Engineer: The starting design is a nanobody against a bacterial IS116/IS110/IS902 family transposase C-terminal domain-containing protein.

Target: MQLNTELTREKNRRHAAEFGGARADVIAHDIEINIGHLERRIERMHDSGLKLVRGVPALATKLAHLVSAKGIAETSAMRLLAELLVLPDDLAAPQWVAHAGLDPRPYDSGTSVHRPRRISKVGNRHLRAALYIPALVAIQYEPNVKAFYNKLVTAGKKPMQAVVAVMRKLLHAIWGMLKHDQDFDGEKFFKIATKNA

Nanobody: EVQLVESGGGVVQPGGSLRLSCAASGSISDINIPAWYRQAPGKQRELVALIYDGIPIYSADSVKGRFTISRVNAKDTVYLQMNSLRPEDTALYYCYMVVDDGDGFKEYWGQGTLVTVSS

Computed backbone of the complex, before any changes:
Amino acid sequence: MQLNTELTREKNRRHAAEFGGARADVIAHDIEINIGHLERRIERMHDSGLKLVRGVPALATKLAHLVSAKGIAETSAMRLLAELLVLPDDLAAPQWVAHAGLDPRPYDSGTSVHRPRRISKVGNRHLRAALYIPALVAIQYEPNVKAFYNKLVTAGKKPMQAVVAVMRKLLHAIWGMLKHDQDFDGEKFFKIATKNA
Amino acid sequence: EVQLVESGGGVVQPGGSLRLSCAASGSISDINIPAWYRQAPGKQRELVALIYDGIPIYSADSVKGRFTISRVNAKDTVYLQMNSLRPEDTALYYCYMVVDDGDGFKEYWGQGTLVTVSS
Repeated sequence: MQLNTELTREKNRRHAAEFGGARADVIAHDIEINIGHLERRIERMHDSGLKLVRGVPALATKLAHLVSAKGIAETSAMRLLAELLVLPDDLAAPQWVAHAGLDPRPYDSGTSVHRPRRISKVGNRHLRAALYIPALVAIQYEPNVKAFYNKLVTAGKKPMQAVVAVMRKLLHAIWGMLKHDQDFDGEKFFKIATKNA
Repeated sequence: EVQLVESGGGVVQPGGSLRLSCAASGSISDINIPAWYRQAPGKQRELVALIYDGIPIYSADSVKGRFTISRVNAKDTVYLQMNSLRPEDTALYYCYMVVDDGDGFKEYWGQGTLVTVSS
């Protein structure tokens, strides 16, 4: 978290330096060197995080379960674990979906209060971003996820509504995979219709 | 409201290179995910590459090692460097961005820029 903030600050300095002349060229070079150092530090911390996770059998197993789903790479799996492991152990899958802010208007019962923003908007948005990327990739690569997406679009859902539905269903699947120590099972996610006889 | 304007498309020989640019403007929140899609004639739209937080996260298997997505936040510009182009890369290429403004995702599409790879 802190290193990404520093990297953003240095990228903002790079933007400001682009408006200068010869003095700005020297400053821009220094900023590029700093960005390179920060990016290498972030990569080393990521590699250290992977080594730490792989060194704890329970976490290594969870990481492997997540990566078993086409569309979830190690980077995405690490981000998902980081956001999900801070949640209470006794939450059910619908509560994970609510925490991500992915309920289809569940708090808008028609008259009073929009879904309240709870503890951290940043936490919710990070979990959503961590789910969005795997959802897009899985729609393209995972046959059962693609079939679910296509069913929704064919039934009249707008593409983004269908992607959000994929994200919700994927988070349910992730909950089940981590809770029951199982790899991703496309047929449990969505059964592909069998050919007519 | 976000606007995406692509440029850099054109006709190129097999094995050649092109760089597509996407200029982004408007109200872009700090959580945004740029991508490139393409649609070949008679085919479905395909996700080509995706970048998040300055890091390329995804590239389609058909373009791995040949296409590189990158971003310059200062200009709100997203690039797709396309090397070793093949006839099957011929398509209309779309810049895409999803923005998370706290209330949900909003997606934005560019107009598309045509890339033709022909001998």

How does it sit?

Analyst: It lies across a mostly helical surface. Every structure and outcome here is a model's prediction, with no laboratory measurement behind it. Numbering is sequential along each chain, with no antibody scheme. CDR1 reaches the target's R125 and the hydrophobic patch of A129, Y132 and I133. CDR2 covers I133 too, along with R79, V137 and Y141, while CDR3 meets R128, Y132, M160 and M167.

Engineer: The first candidate is D53E in CDR2, where the aspartate only grazes the target's R79. What happens?

Analyst: Predicted affinity holds level. The longer glutamate forms a salt bridge with R79, but desolvating the charges may cancel the benefit. The starting design remains the template, the best so far, on which substitutions are made.

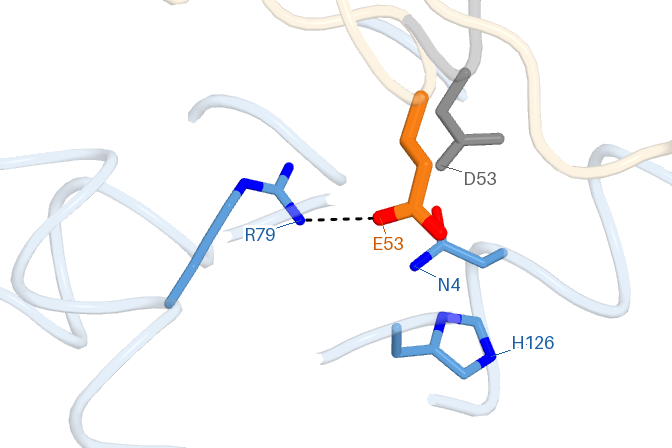
D53E near the target's N4, R79 and H126, with the old side chain gray, the new one orange and target residues blue. Each close-up shows one of several predicted models, with close polar atoms joined by dashes; the discussion ignores those that don't recur across predictions.

Engineer: What about F105N? This CDR3 phenylalanine rests against the target's R128, Y132, M160 and M167.

Analyst: Predicted affinity falls sharply, and the model cannot place the binder reliably. A small polar amide is probably a poor stand-in for a ring among methionines and a tyrosine. F105 stays.

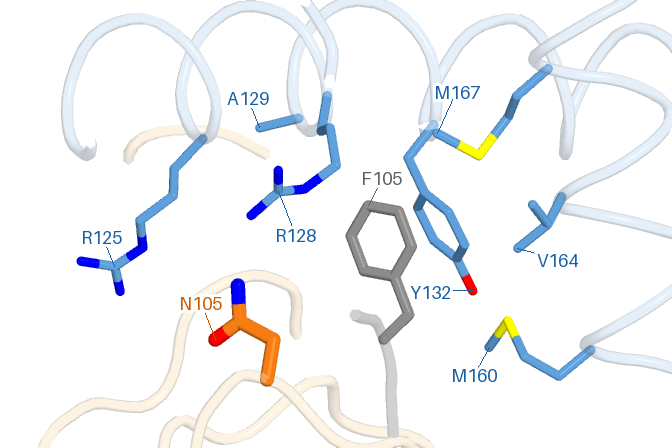
F105N, laid onto the earlier pose, with the target's R128, Y132, M160 and M167.

Engineer: Next come V98I, D100E, G102N and D103N together in CDR3. V98 touches the target's Y132, and D100 has a salt bridge to R128 and a backbone hydrogen bond to R125. G102 and D103 make no lasting contact.

Analyst: The combination brings a large fall in predicted affinity, with no trustworthy pose. A longer acid might misalign the salt bridge, or losing glycine might restrict the loop, but this candidate cannot assign blame. None of the substitutions is kept.

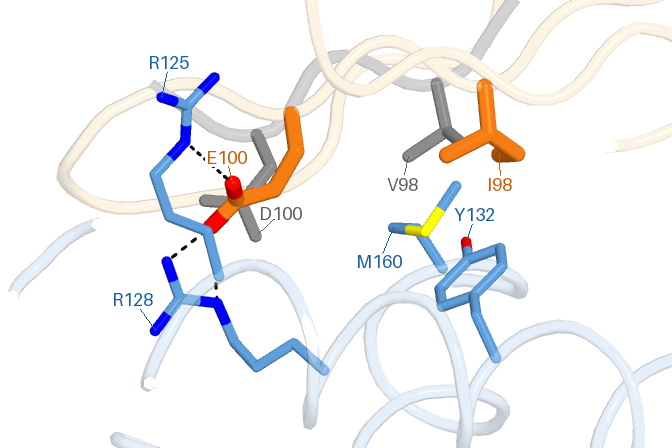
D100E and V98I beside the target's R125, R128, Y132 and M160.

Engineer: In CDR2, Y52 lies against the target's R79, A129 and I133. How does Y52D fare?

Analyst: Predicted affinity falls, and the binding pose becomes uncertain. Aspartate could in principle pair with R79, but it likely leaves A129 and I133 uncovered and puts a charge beside them. The template keeps its tyrosine.

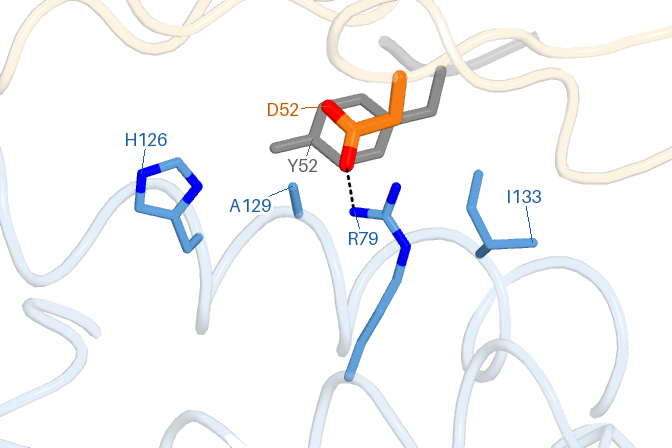
Y52D with the target's R79, H126, A129 and I133.

Engineer: And V98I alone, replacing the valine that touches the target's Y132?

Analyst: That lowers predicted affinity, so it is dropped. Isoleucine still meets Y132 and also reaches M160, so the contacts do not explain the loss.

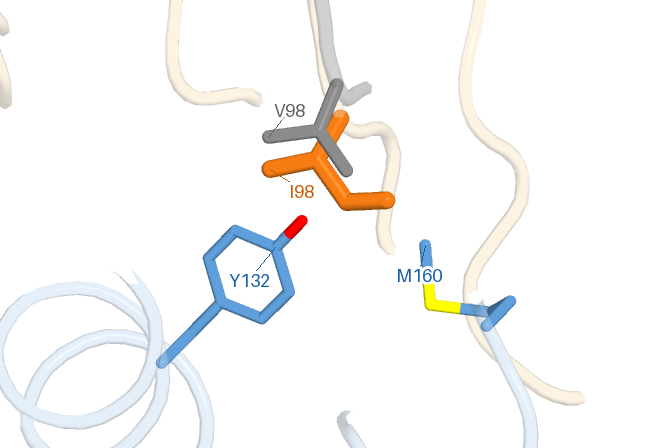
V98I next to the target's Y132 and M160.

Engineer: Suppose F105, set against the target's R128, Y132, M160 and M167, gets the substitution F105E.

Analyst: Predicted affinity falls steeply, and no dependable pose emerges. The nearby R128 apparently cannot compensate for putting a carboxylate in nonpolar surroundings. As with asparagine, the inference is that this site needs hydrophobic bulk. The template is unchanged.

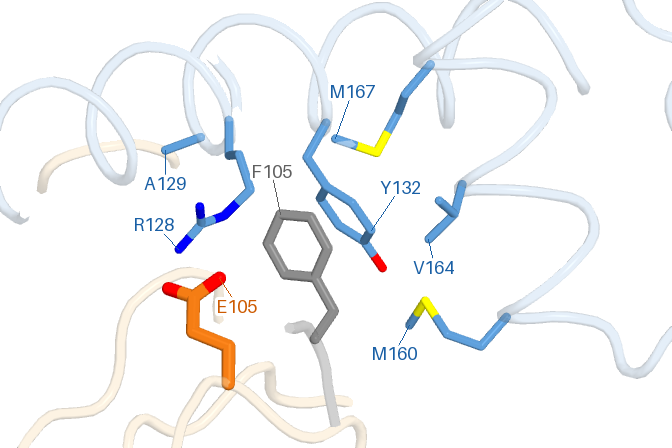
F105E, superposed on the earlier pose, among the target's R128, Y132, M160 and M167.

Engineer: Y58 in CDR2 contacts the target's V137 and Y141 and hydrogen bonds to Y141. What does Y58F do?

Analyst: Predicted affinity rises, and this candidate becomes the template. Phenylalanine keeps the contacts with V137 and Y141 and gives up the hydrogen bond. The ring seems to be what matters, and the hydroxyl may have cost more to pull out of water than its bond repaid.

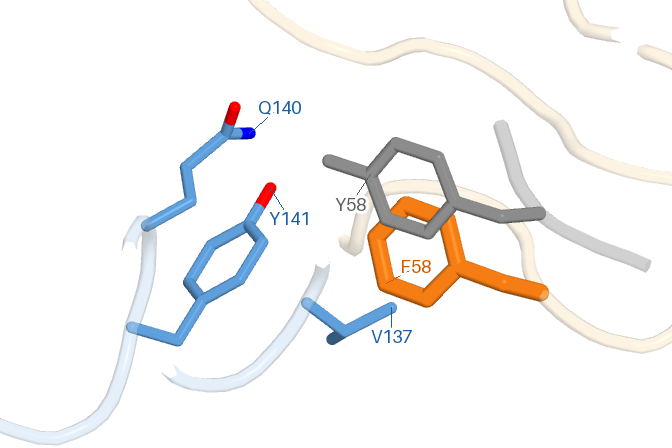
Y58F alongside the target's V137, Q140 and Y141.

Engineer: In that template, D100 leans on the target's R125 and forms a salt bridge with R128. How about D100Y?

Analyst: There is a large fall in predicted affinity, and the model no longer settles on a pose. Tyrosine removes the negative charge and adds bulk beside these arginines, either of which could be responsible. D100 is retained.

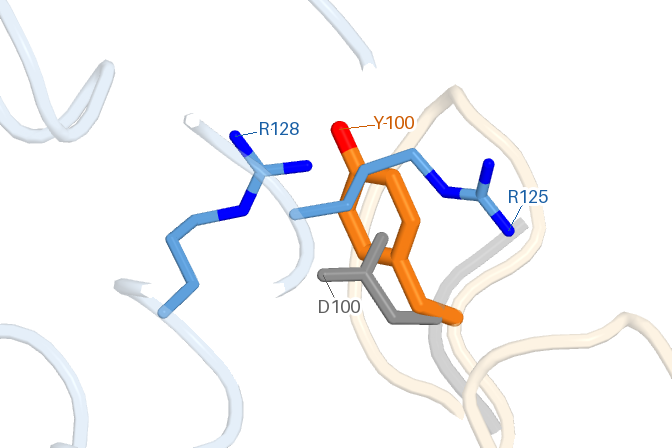
D100Y, placed on the earlier pose, near the target's R125 and R128.

Engineer: Take I31E in CDR1, where isoleucine sits against the target's R125 and H126.

Analyst: Predicted affinity hardly moves. Glutamate stays against R125 and forms a salt bridge with it, but the binder's D30 loses its own bridge to that arginine. One acid appears simply to replace the other, and the template keeps I31.

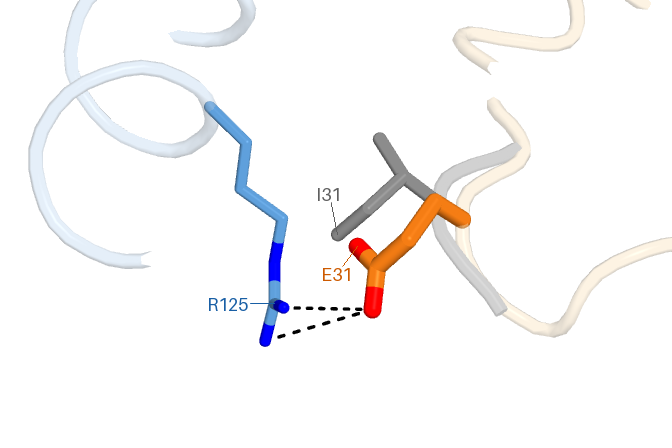
I31E at the target's R125, with the old binder laid onto the new pose.

Engineer: I57 in CDR2 touches the target's T75 and I133. What comes of I57S?

Analyst: A rise in predicted affinity makes this the new template, carrying S57 and F58. Serine gives up those contacts and hydrogen bonds to the target's R79, while the binder's Y52 gains a backbone hydrogen bond to the same residue. The smaller polar side chain may let the loop settle around the arginine.

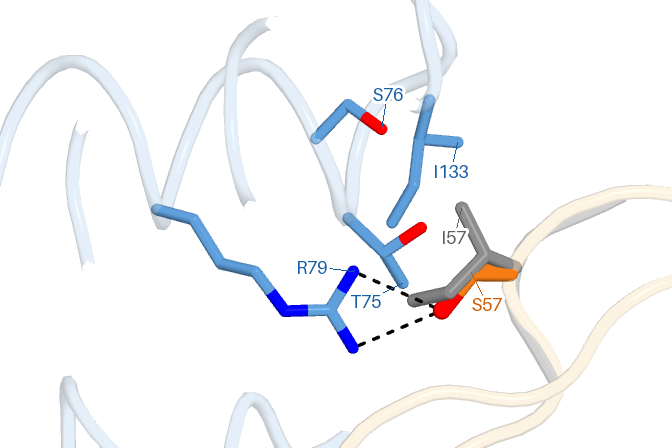
I57S with the target's T75, S76, R79 and I133.

Engineer: What if V98, still against the target's Y132, gets the substitution V98Y?

Analyst: Predicted affinity falls, so the template keeps valine. Tyrosine maintains the Y132 contact, but other residues shift. The binder's F105 leaves Y132 and touches the target's I119, I33 loses the target's A129, and D100 comes against R125. The new ring may crowd F105 in this version of the loop.

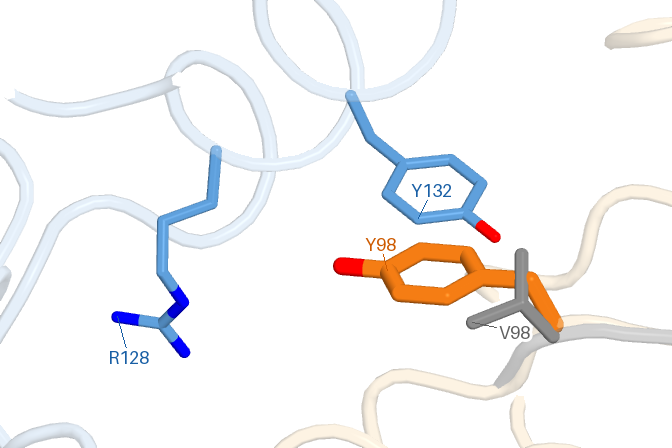
V98Y near the target's R128 and Y132, with the old binder superposed on the new pose.

Engineer: F105 now contacts the target's R128, Y132, M160, V164 and M167. What is the result of F105M?

Analyst: Predicted affinity is essentially unchanged. Methionine holds R128, Y132 and M167 but not M160 or V164, and the binder's D100 gains contact with R125. Set beside asparagine and glutamate, this suggests that hydrophobic character matters more here than aromaticity. The template stays as it is.

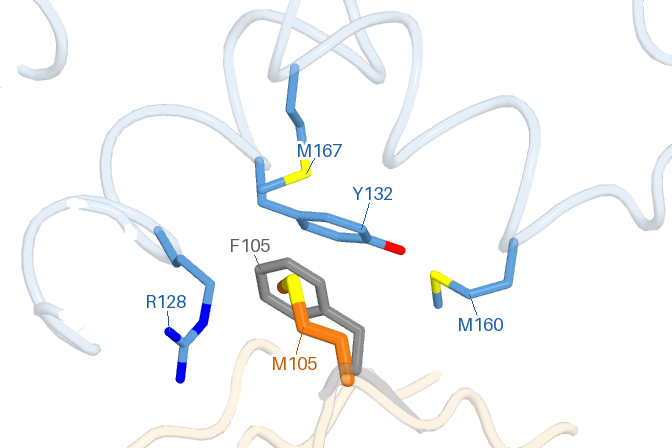
F105M among the target's R128, Y132, M160 and M167, with the old binder laid onto the new pose.

Engineer: Another candidate combines Y96H, V98Y, V99T and F105M in CDR3. Y96 hydrogen bonds to the target's Y132, V98 touches it, and V99 has no consistent contact. F105 occupies its site between R128, Y132, M160, V164 and M167.

Analyst: Together they raise predicted affinity, and all four enter the template. H96 only brushes Y132, Y98 lies against it, and T99 still has no regular partner. M105 meets R128, V164 and M167. Elsewhere, the binder's I31 gains the target's H126 and D100 gains R125, while I33 loses Y132.

Alone, V98Y lowers predicted affinity and F105M leaves it level, so context matters. Perhaps flexible methionine and smaller histidine make room for the ring at 98, but no single substitution can take the credit.

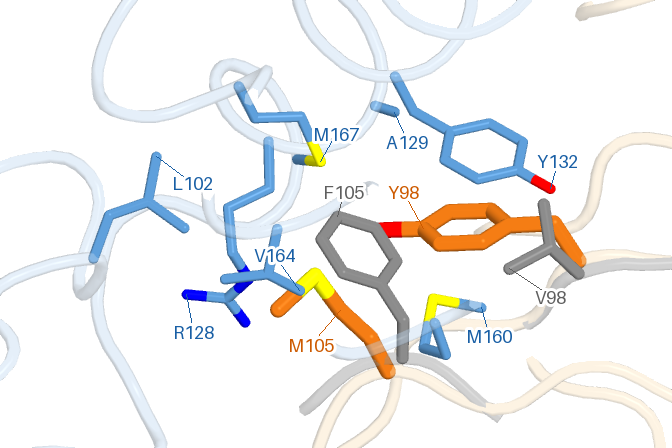
F105M and V98Y by the target's R128, Y132, V164 and M167, with the old binder overlaid on the new pose.

Engineer: S29 in CDR1 makes only glancing contact with the target's R125. Does S29N change anything?

Analyst: Predicted affinity stays about the same. Asparagine finds no stable partner, which suggests this position is peripheral. Serine remains.

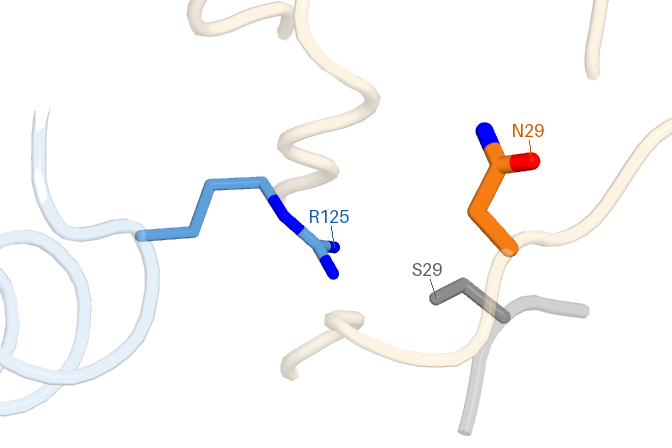
S29N near the target's R125.

Engineer: And Y98F, where the template's tyrosine rests on the target's Y132?

Analyst: It makes little difference to predicted affinity. Phenylalanine keeps Y132 and adds M160, so the hydroxyl looks dispensable, but the template retains Y98.

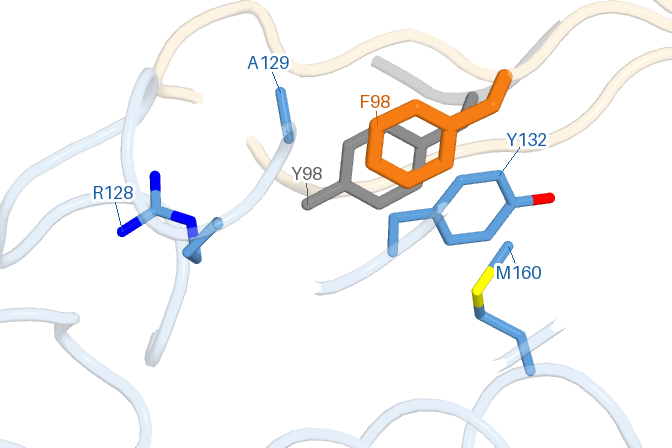
Y98F with the target's R128, A129, Y132 and M160.

Engineer: I33 in CDR1 contacts the target's A129 and I133. How does I33V compare?

Analyst: Predicted affinity is about level with the template's. The shorter valine keeps I133 and loses A129, a contact that apparently contributes little from this position. The substitution is not carried forward.

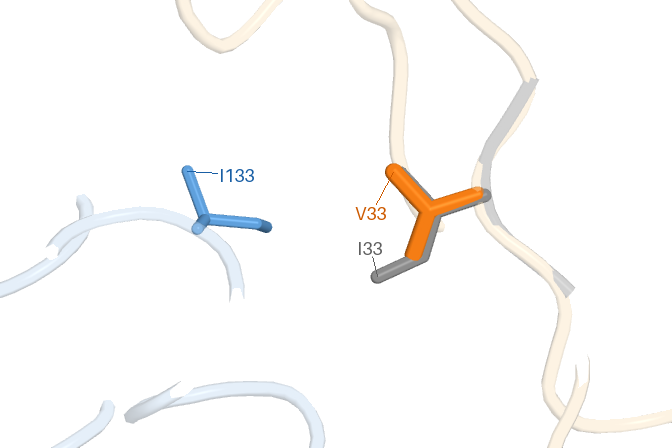
I33V beside the target's I133, with the old binder laid onto the new pose.

Engineer: Which design comes out best overall?

Analyst: The template carrying I57S, Y58F, Y96H, V98Y, V99T and F105M. Its predicted affinity is far above the starting design's, and its interface is modelled with confidence.

Final design: EVQLVESGGGVVQPGGSLRLSCAASGSISDINIPAWYRQAPGKQRELVALIYDGIPSFSADSVKGRFTISRVNAKDTVYLQMNSLRPEDTALYYCHMYTDDGDGMKEYWGQGTLVTVSS

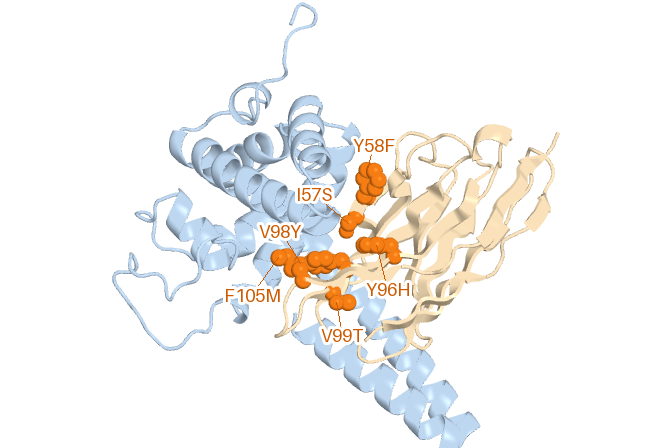
The whole final complex, with the target pale blue, the binder pale orange and side chains that differ from the start as orange spheres.

Engineer: So what does this target want from a binder?

Analyst: The predictions favor hydrophobic cover for its helices, with polar partners for its arginines. On the binder, that means phenylalanine or methionine at 105 facing the target's M167, tyrosine at 52 over A129 and I133, and phenylalanine at 58 against V137 and Y141. They also favor serine at 57 to hydrogen bond with R79, aspartate at 100 to pair with R128, and an acid in CDR1 for R125. A ring at 98 suits the target's Y132, but the gain appears only alongside the other CDR3 substitutions.

They argue against asparagine or glutamate at 105, aspartate at 52, tyrosine at 100, and enlarging 98 on its own. New salt bridges from 31 or 53 bring no predicted gain, so an added contact is not enough to make a better design.